# Shaping a nanobody against a phosphate ABC transporter substrate-binding protein

A surface that mixes aliphatic side chains, charged groups and exposed backbone poses a chemical problem: a binder must cover the nonpolar patches while replacing the hydrogen bonds that the polar groups give up to water. The site considered here, on a phosphate ABC transporter substrate-binding protein from Halomonadaceae, is such a surface. All structures and outcomes are computed rather than measured, with changes in binding read from a model's assessment of each predicted interface.

Target sequence: MRRMLTGGLLLLALFSFSSRGDELAVIVIANRTVQQSSLPLETLRAIFAMRQRTLPDGQAVHVFVLPDDHPVHEEFSKKILGVYPHQLRLAWDRAVFSGTGQAPNEVEDEAEMLESVASTPGSIGYIKQSSLNDQVRVLDIE

Starting nanobody: QVQLVESGGGLVQVGGSLRLSCVVSGSIFSTSLVGWYRQAPGKRREMVADITSSDNPVYAGSVKGRFTISRDNAKKTSYLQMNNVKPEDTGVYYCRLVNGYSYWGQGTQVTVSS

Backbone model:
Amino acid sequence: MRRMLTGGLLLLALFSFSSRGDELAVIVIANRTVQQSSLPLETLRAIFAMRQRTLPDGQAVHVFVLPDDHPVHEEFSKKILGVYPHQLRLAWDRAVFSGTGQAPNEVEDEAEMLESVASTPGSIGYIKQSSLNDQVRVLDIE
Amino acid sequence: QVQLVESGGGLVQVGGSLRLSCVVSGSIFSTSLVGWYRQAPGKRREMVADITSSDNPVYAGSVKGRFTISRDNAKKTSYLQMNNVKPEDTGVYYCRLVNGYSYWGQGTQVTVSS
């Protein structure tokens, strides 16, 4: 009787865990000098693909990204931007090869992402929401 | 179908206290960033506080030491305890849930009177 109750509790915990979908809650972050509190999704896509080099107010935008195989980068690319990491890499490589653009600045991890965005005027990046600190702003997606 | 409902706003005297609540419908609450923002007349909406899914709060400098954000994942509710309120705290307070996209409540008015 006691072992059956323990087994039932474990099954409920497993169902709860599975219902989360194992998704990362990724947020877009910006330097405090970025005046916008939100950006349209299509604008974010253009900025992170390095097709757009300015914020809507004309301020230059500086983009930081994690490595292509980083789980947060995969989640950001797929769920927020709606592309695979290799599609972003191709867009960046195309811009660099043609001489019409630059690749974004790559950071190694979320700690470096936070430091870089906090210290670079006009910059944007992304992190897991659990990594948020008070040195950056959260940027909403419209 | 994520909906956020703020409550607890109203009139409060300078130096007084008020507690705001935000109830969230939807299963994503426990994995999301929750925040409180405010907008005074003629000003841009500004961050007041955020709280991570791991209960790590982040505050705007203007409210540190006076406001406390908290969350109760079982009730899908965030609280903003406002102590020692000042006239500049007057505005509409919005709850925000971030899980990739942002979801906003309709806001609750806070008016600080002398």
């Amino acid at each position: 009787m006691r072992r059956m109750l323990t087994g039932g509790l474990l099954l409920l915990a497993l169902f709860s865990f599975s219902s989360r979908g194992d998704e990362l809650a990724v947020i877009v972050i910006a330097n405090r000098t970025v005046q916008q509190s939100s950006l349209p999704l299509e604008t974010l896509r253009a900025i992170f693909a390095m097709r757009q080099r300015t914020l809507p107010d004309g301020q230059a935008v500086h983009v930081f990204v994690l490595p292509d195989d980083h789980p947060v980068h995969e989640e950001f690319s797929k769920k927020i931007l709606g592309v695979y990491p290799h599609q972003l890499r191709l867009a960046w490589d195309r811009a660099v090869f043609s001489g019409t653009g630059q690749a974004p600045n790559e950071v190694e991890d979320e700690a470096e992402m936070l430091e870089s965005v906090a210290s670079t005027p006009g910059s944007i990046g992304y992190i897991k929401q659990s990594s948020l600190n008070d040195q950056v702003r959260v940027l909403d997606i419209e | 179908q994520v909906q956020l409902v703020e409550s607890g706003g109203g009139l409060v005297q300078v130096g007084g206290s008020l507690r705001l609540s935000c109830v969230v419908s939807g299963s994503i609450f426990s994995t999301s960033l929750v925040g409180w923002y405010r907008q005074a007349p003629g000003k841009r909406r500004e961050m007041v506080a955020d709280i991570t899914s791991s209960d790590n709060p982040v505050y705007a400098g203007s409210v540190k030491g006076r406001f406390t954000i908290s969350r109760d994942n079982a009730k899908k509710t965030s609280y903003l305890q406002m102590n020692n309120v000042k006239p500049e705290d007057t505005g509409v307070y919005y709850c925000r849930l971030v899980n990739g996209y942002s979801y906003w409540g309709q806001g609750t008015q806070v008016t600080v009177s002398s």

Numbering runs sequentially along each chain, without an antibody scheme. Initially, the nanobody's CDR1 and CDR2 lie against target Gln129 to Asp134, while CDR3 meets the strands carrying target Ile27 and Asp140. Each trial is compared with the parent, the best design so far.

## Trial 1: V98I/S102R

In CDR3, Val98 rests against target Ile27, and Ser102 hydrogen-bonds to target Asp140. The swaps bring a large predicted loss, with no reliable binding pose. Arginine could in principle pair with aspartate, but both replacements add bulk, which may be more than this region accepts.

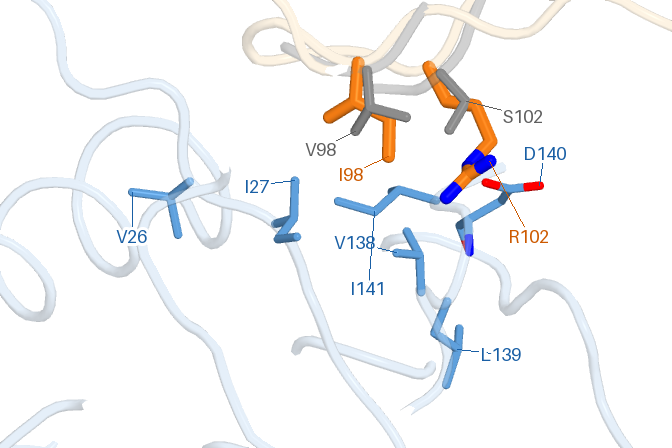
S102R and V98I near target Ile27 and Asp140, with the variant overlaid on the parent's pose, old side chains in gray, new ones in orange and target residues in blue. Throughout, dashed lines are the polar contacts of just the one model drawn; the text counts only contacts that most of the models share.

## Trial 2: V58I/R96N/Y101F

Val58 in CDR2 covers target Leu132 to Asp134. In CDR3, Arg96 forms a salt bridge with target Asp140, and Tyr101 contacts target Ile141. The predicted loss is large, and the model cannot place the binder with confidence. Removing the salt bridge is the most drastic change, although either conservative swap could contribute.

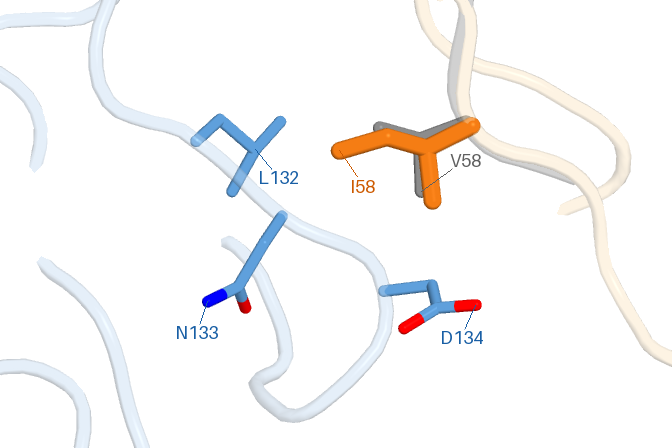
V58I beside target Leu132, Asn133 and Asp134, with the variant overlaid on the parent's pose.

## Trial 3: S32N/N99D/S102T

Ser32 in CDR1 grazes target Gln129, Asn99 in CDR3 brushes target Ala25, and Ser102 bonds to target Asp140. A large predicted gain makes this variant the parent.

Thr102 keeps its hydrogen bond and adds a backbone pairing with target Ile141. Binder Tyr101 reaches target Glu142, while binder Asp50 leaves target Leu132. Asn32 remains marginal and Asp99 has no steady partner, so the contacts scarcely explain so large a change.

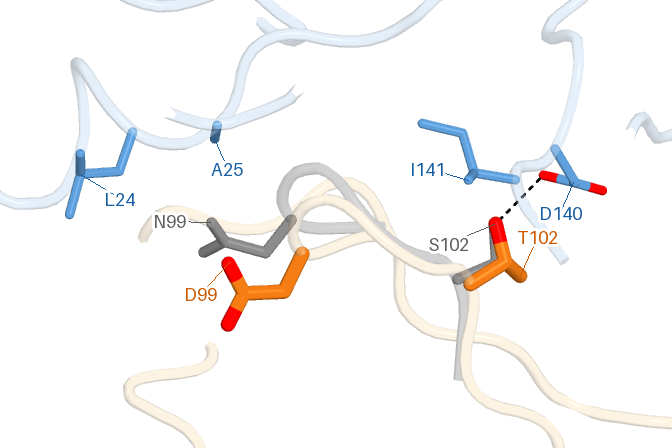
S102T and N99D with target Ala25, Asp140 and Ile141.

## Trial 4: N32S/T52N

Asn32 only skims target Gln129, whereas Thr52 in CDR2 sits against target Ser130. The pair produces a large predicted loss and no dependable pose. Because the starting design accommodates Ser32, suspicion falls on Asn52, whose amide may fit less well than a compact threonine.

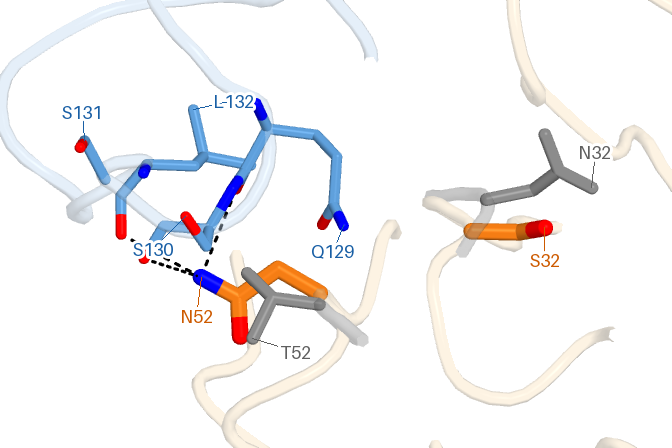
T52N and N32S near target Gln129 to Leu132.

## Trial 5: L33F/N56D

Leu33 in CDR1 nestles among target Ile27, Gln129, Leu132 and Val138, while Asn56 in CDR2 hardly reaches target Ser130. Again the predicted loss is large, and the pose is unresolved. A rigid aromatic ring may overfill the leucine's space, though the added charge is not tested separately.

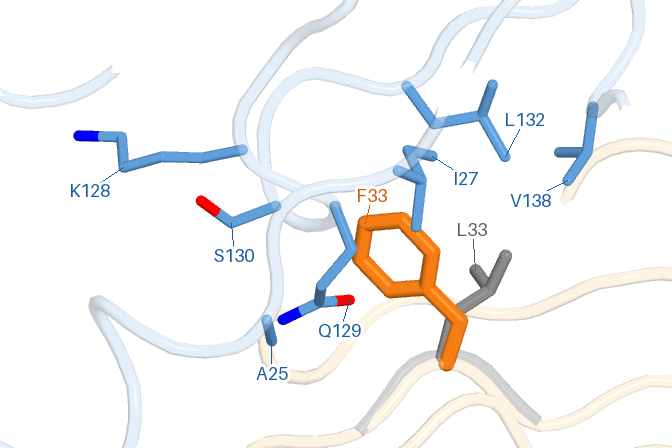
L33F among target Ile27, Gln129, Leu132 and Val138, with the variant overlaid on the parent's pose.

## Trial 6: N32S/V98N

Asn32 lies at the edge of target Gln129, and Val98 offers only nonpolar contact with target Ile27. The result is a predicted gain, and both swaps are carried forward.

Asn98 still touches target Ile27 but also hydrogen-bonds to target Asp140, as binder Tyr37 in the framework now does. Ser32 stays peripheral, while binder Thr31 gains contact with target Leu24 and a backbone pairing with target Ala25. These additions seem to outweigh Tyr101 leaving target Ile141 and Glu142, and Thr102 losing its backbone pairing. An amide plausibly suits a position between a hydrocarbon and a carboxylate.

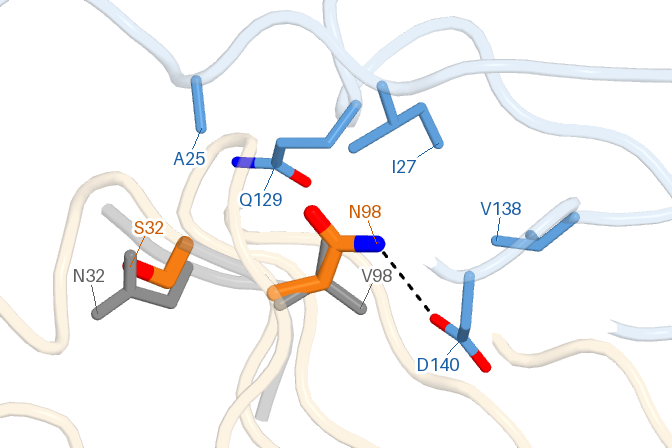
V98N and N32S with target Ala25, Ile27, Gln129 and Asp140.

## Trial 7: V58F/Y101A

Val58 covers target Leu132 to Asp134. Tyr101 now lies against target Leu41, Lys79 and Ile80, hydrogen-bonding to the lysine's backbone. Replacing both gives a large predicted loss.

The binder adopts a different pose, with Phe58 on target Arg32 and Thr33, and Ala101 just reaching target Gln129. Enlarging one contact residue while truncating another probably spoils the original fit.

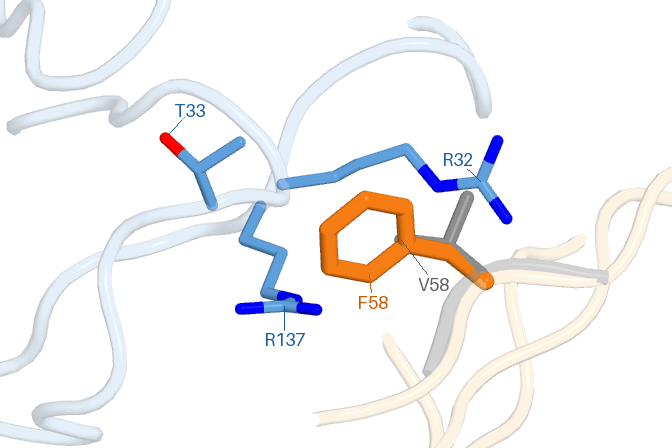
V58F near target Arg32, Thr33 and Arg137, with the parent overlaid on the new pose.

## Trial 8: L33R/D99N

Leu33 contacts target Gln129, Leu132 and Val138, and Asp99 now makes a backbone hydrogen bond with target Lys79. A large predicted loss follows, with no credible pose. Forcing a charged arginine into a mostly nonpolar patch is a likely cause, possibly compounded by neutralizing Asp99.

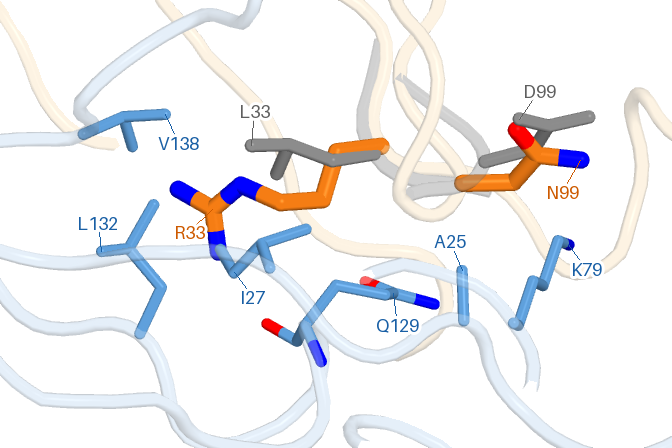
L33R and D99N near target Lys79, Leu132 and Val138, with the variant overlaid on the parent's pose.

## Trial 9: N98V/D99N

Asn98 spans target Ile27 and Asp140, and Asp99 engages target Lys79. Restoring the starting residues causes a predicted loss.

Val98 retains only the Ile27 contact, and Asn99 settles against target Ala25. Binder Tyr37 loses its bond to target Asp140, and Tyr101 gives up its bond to target Lys79, returning to target Ile141 and Glu142. The Asn98–Asp99 pair therefore appears to support a wider polar network.

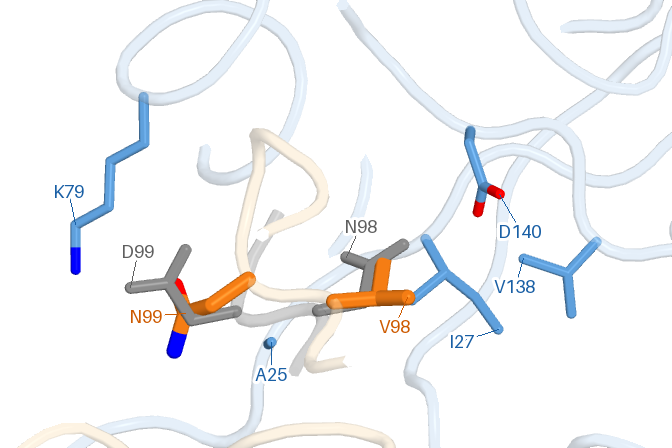
N98V and D99N with target Ala25, Ile27, Lys79 and Asp140.

## Trial 10: S53T/D99G/Y101R

Ser53 in CDR2 hydrogen-bonds to target Gln129, while Asp99 and Tyr101 both bond to target Lys79. The combination registers a predicted loss.

In the altered pose, Thr53 bonds to target Asp134, Gly99 grazes target Leu132, and Arg101 finds no lasting partner. Trading an acid and an aromatic ring for glycine and a cation may dislodge CDR3 from the lysine.

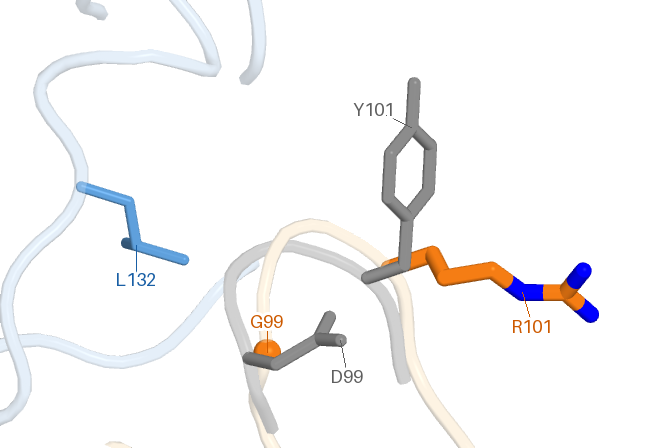
Y101R and D99G with target Leu132, the parent overlaid on the new pose.

## Trial 11: L33N/D50E/S53F

Leu33 occupies its patch by target Leu132 and Val138, which Asp50 in CDR2 only brushes, and Ser53 bonds to target Gln129. The model finds no convincing pose, and the predicted loss is large. Asparagine offers less nonpolar surface and phenylalanine lacks serine's hydroxyl, so the damage may have several sources.

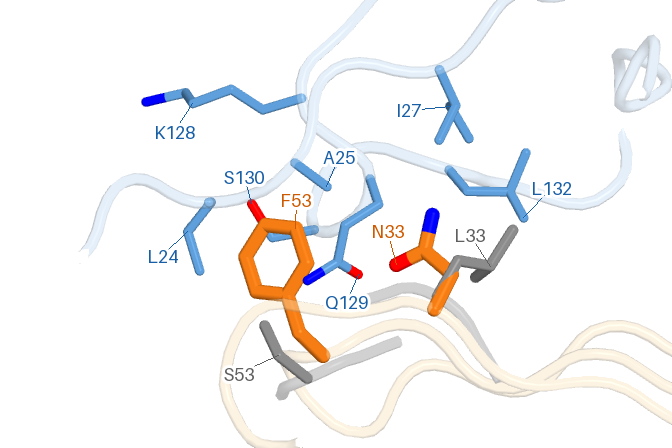
S53F and L33N near target Gln129, Ser130 and Leu132, with the variant overlaid on the parent's pose.

## Trial 12: S30R/T102S

Ser30 in CDR1 has no stable contact, and Thr102 hydrogen-bonds to target Asp140 and the backbone of target Ile141. This pair yields a predicted gain and becomes the parent.

Arg30 forms a salt bridge with target Asp22, and Ser102 keeps the bond to Asp140 but not to Ile141. Binder Asp99 gains a salt bridge with target Lys79, and framework Trp104 meets target Asp140. The added charge pairs are a plausible explanation, though neither swap is isolated.

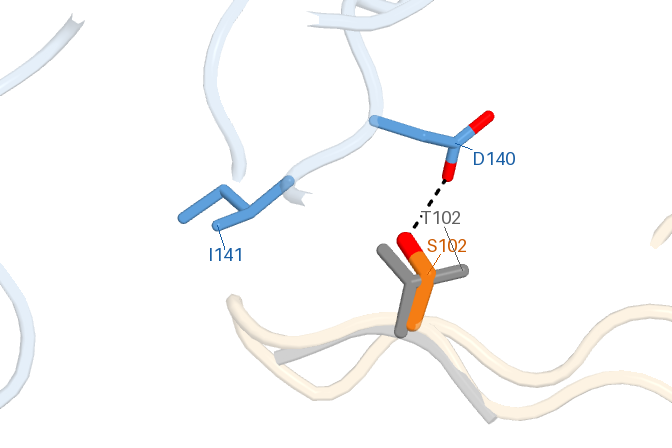
T102S beside target Asp140 and Ile141.

## Trial 13: T31S/S102Y

Thr31 lies along target Asp22 to Leu24 and bonds through its backbone to target Ala25 and Gln129. Ser102 bonds to target Asp140. The swaps incur a large predicted loss, leaving the pose uncertain. Tyrosine, like arginine earlier, may be too big for position 102, and the missing methyl at 31 could also matter.

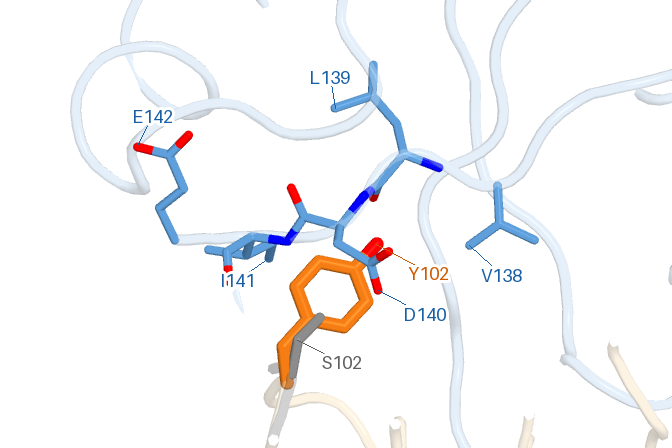
S102Y beside target Val138 to Glu142, with the variant overlaid on the parent's pose.

## Trial 14: N56D/D99N

Asn56 has no persistent partner, whereas Asp99 holds target Lys79 through a backbone hydrogen bond and a salt bridge. The outcome is a predicted loss.

Asp56 is equally unengaged. Asn99 keeps the backbone bond but loses the salt bridge, and Tyr101 detaches from target Lys79 and Ile80, suggesting that the charge at 99 helps seat the loop. Since both swaps are compatible with a pose here, the Leu33 replacements look more responsible for the losses in trials 5 and 8.

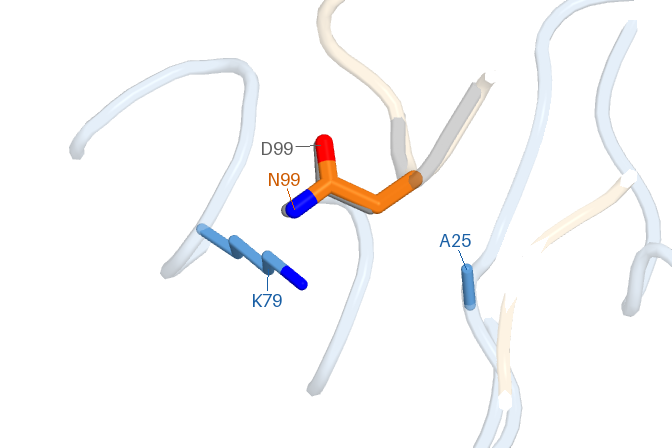
D99N with target Ala25 and Lys79.

## Trial 15: L33Q/S54N/G100L

Leu33 contacts target Gln129, Leu132 and Val138, and Ser54 in CDR2 skims target Ser130. Gly100 in CDR3 lightly touches target Ala25 to Ile27, Ile80 and Ile141. A large predicted loss results, without a trustworthy pose. Leucine may lack room where glycine sits, and glutamine brings polarity into the nonpolar patch.

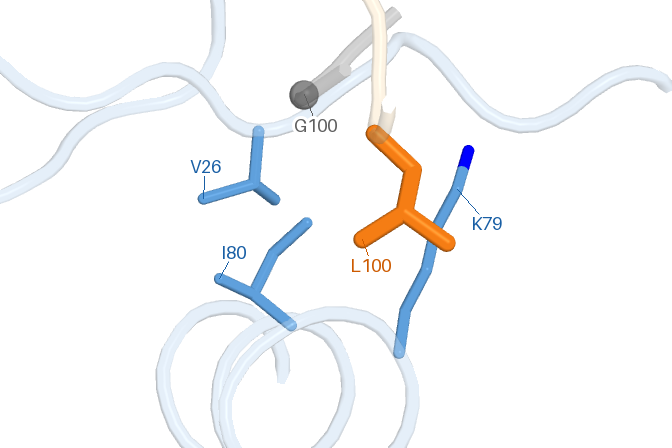
G100L near target Val26, Lys79 and Ile80, with the variant overlaid on the parent's pose.

## The final design

The best design comes from trial 12. It differs from the start by S30R/V98N/N99D and shows a large predicted gain over it, with a confidently modelled interface.

Final nanobody: QVQLVESGGGLVQVGGSLRLSCVVSGSIFRTSLVGWYRQAPGKRREMVADITSSDNPVYAGSVKGRFTISRDNAKKTSYLQMNNVKPEDTGVYYCRLNDGYSYWGQGTQVTVSS

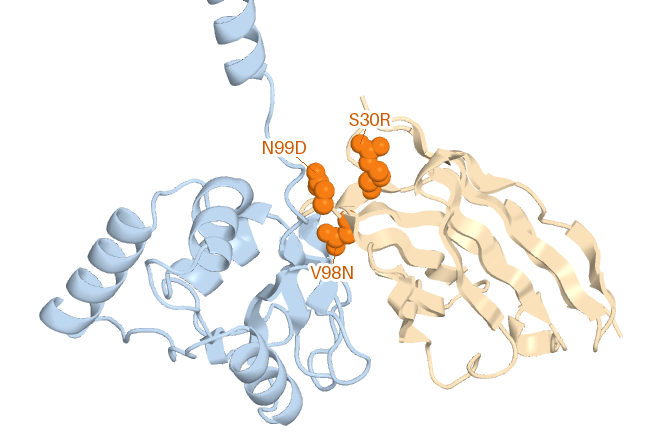
The final complex, with the target in pale blue, the binder in pale orange and side chains that differ from the start as orange spheres.

## What this target asks of a binder

The predictions favor surrounding target Asp140 with polar partners: binder Arg96 for charge, and Tyr37, Asn98 and a small hydroxyl residue at 102 for hydrogen bonds. They also favor opposite charges at the margins, with binder Arg30 facing target Asp22, and Asp99 and Lys64 facing target Lys79 and Asp134.

Nonpolar contact comes from binder Leu33 and Val58 around target Leu132, and from Tyr101 against target Leu41, Lys79 and Ile80. Binder Thr31, Thr52 and Ser53 supply compact contacts along target Ala25, Gln129 and Ser130.

The predictions argue against replacing Leu33 or Tyr101, removing the charge at 96 or 99, and adding bulk at 53, 58, 100 or 102. Because every trial combines swaps, these preferences for individual positions remain inferences.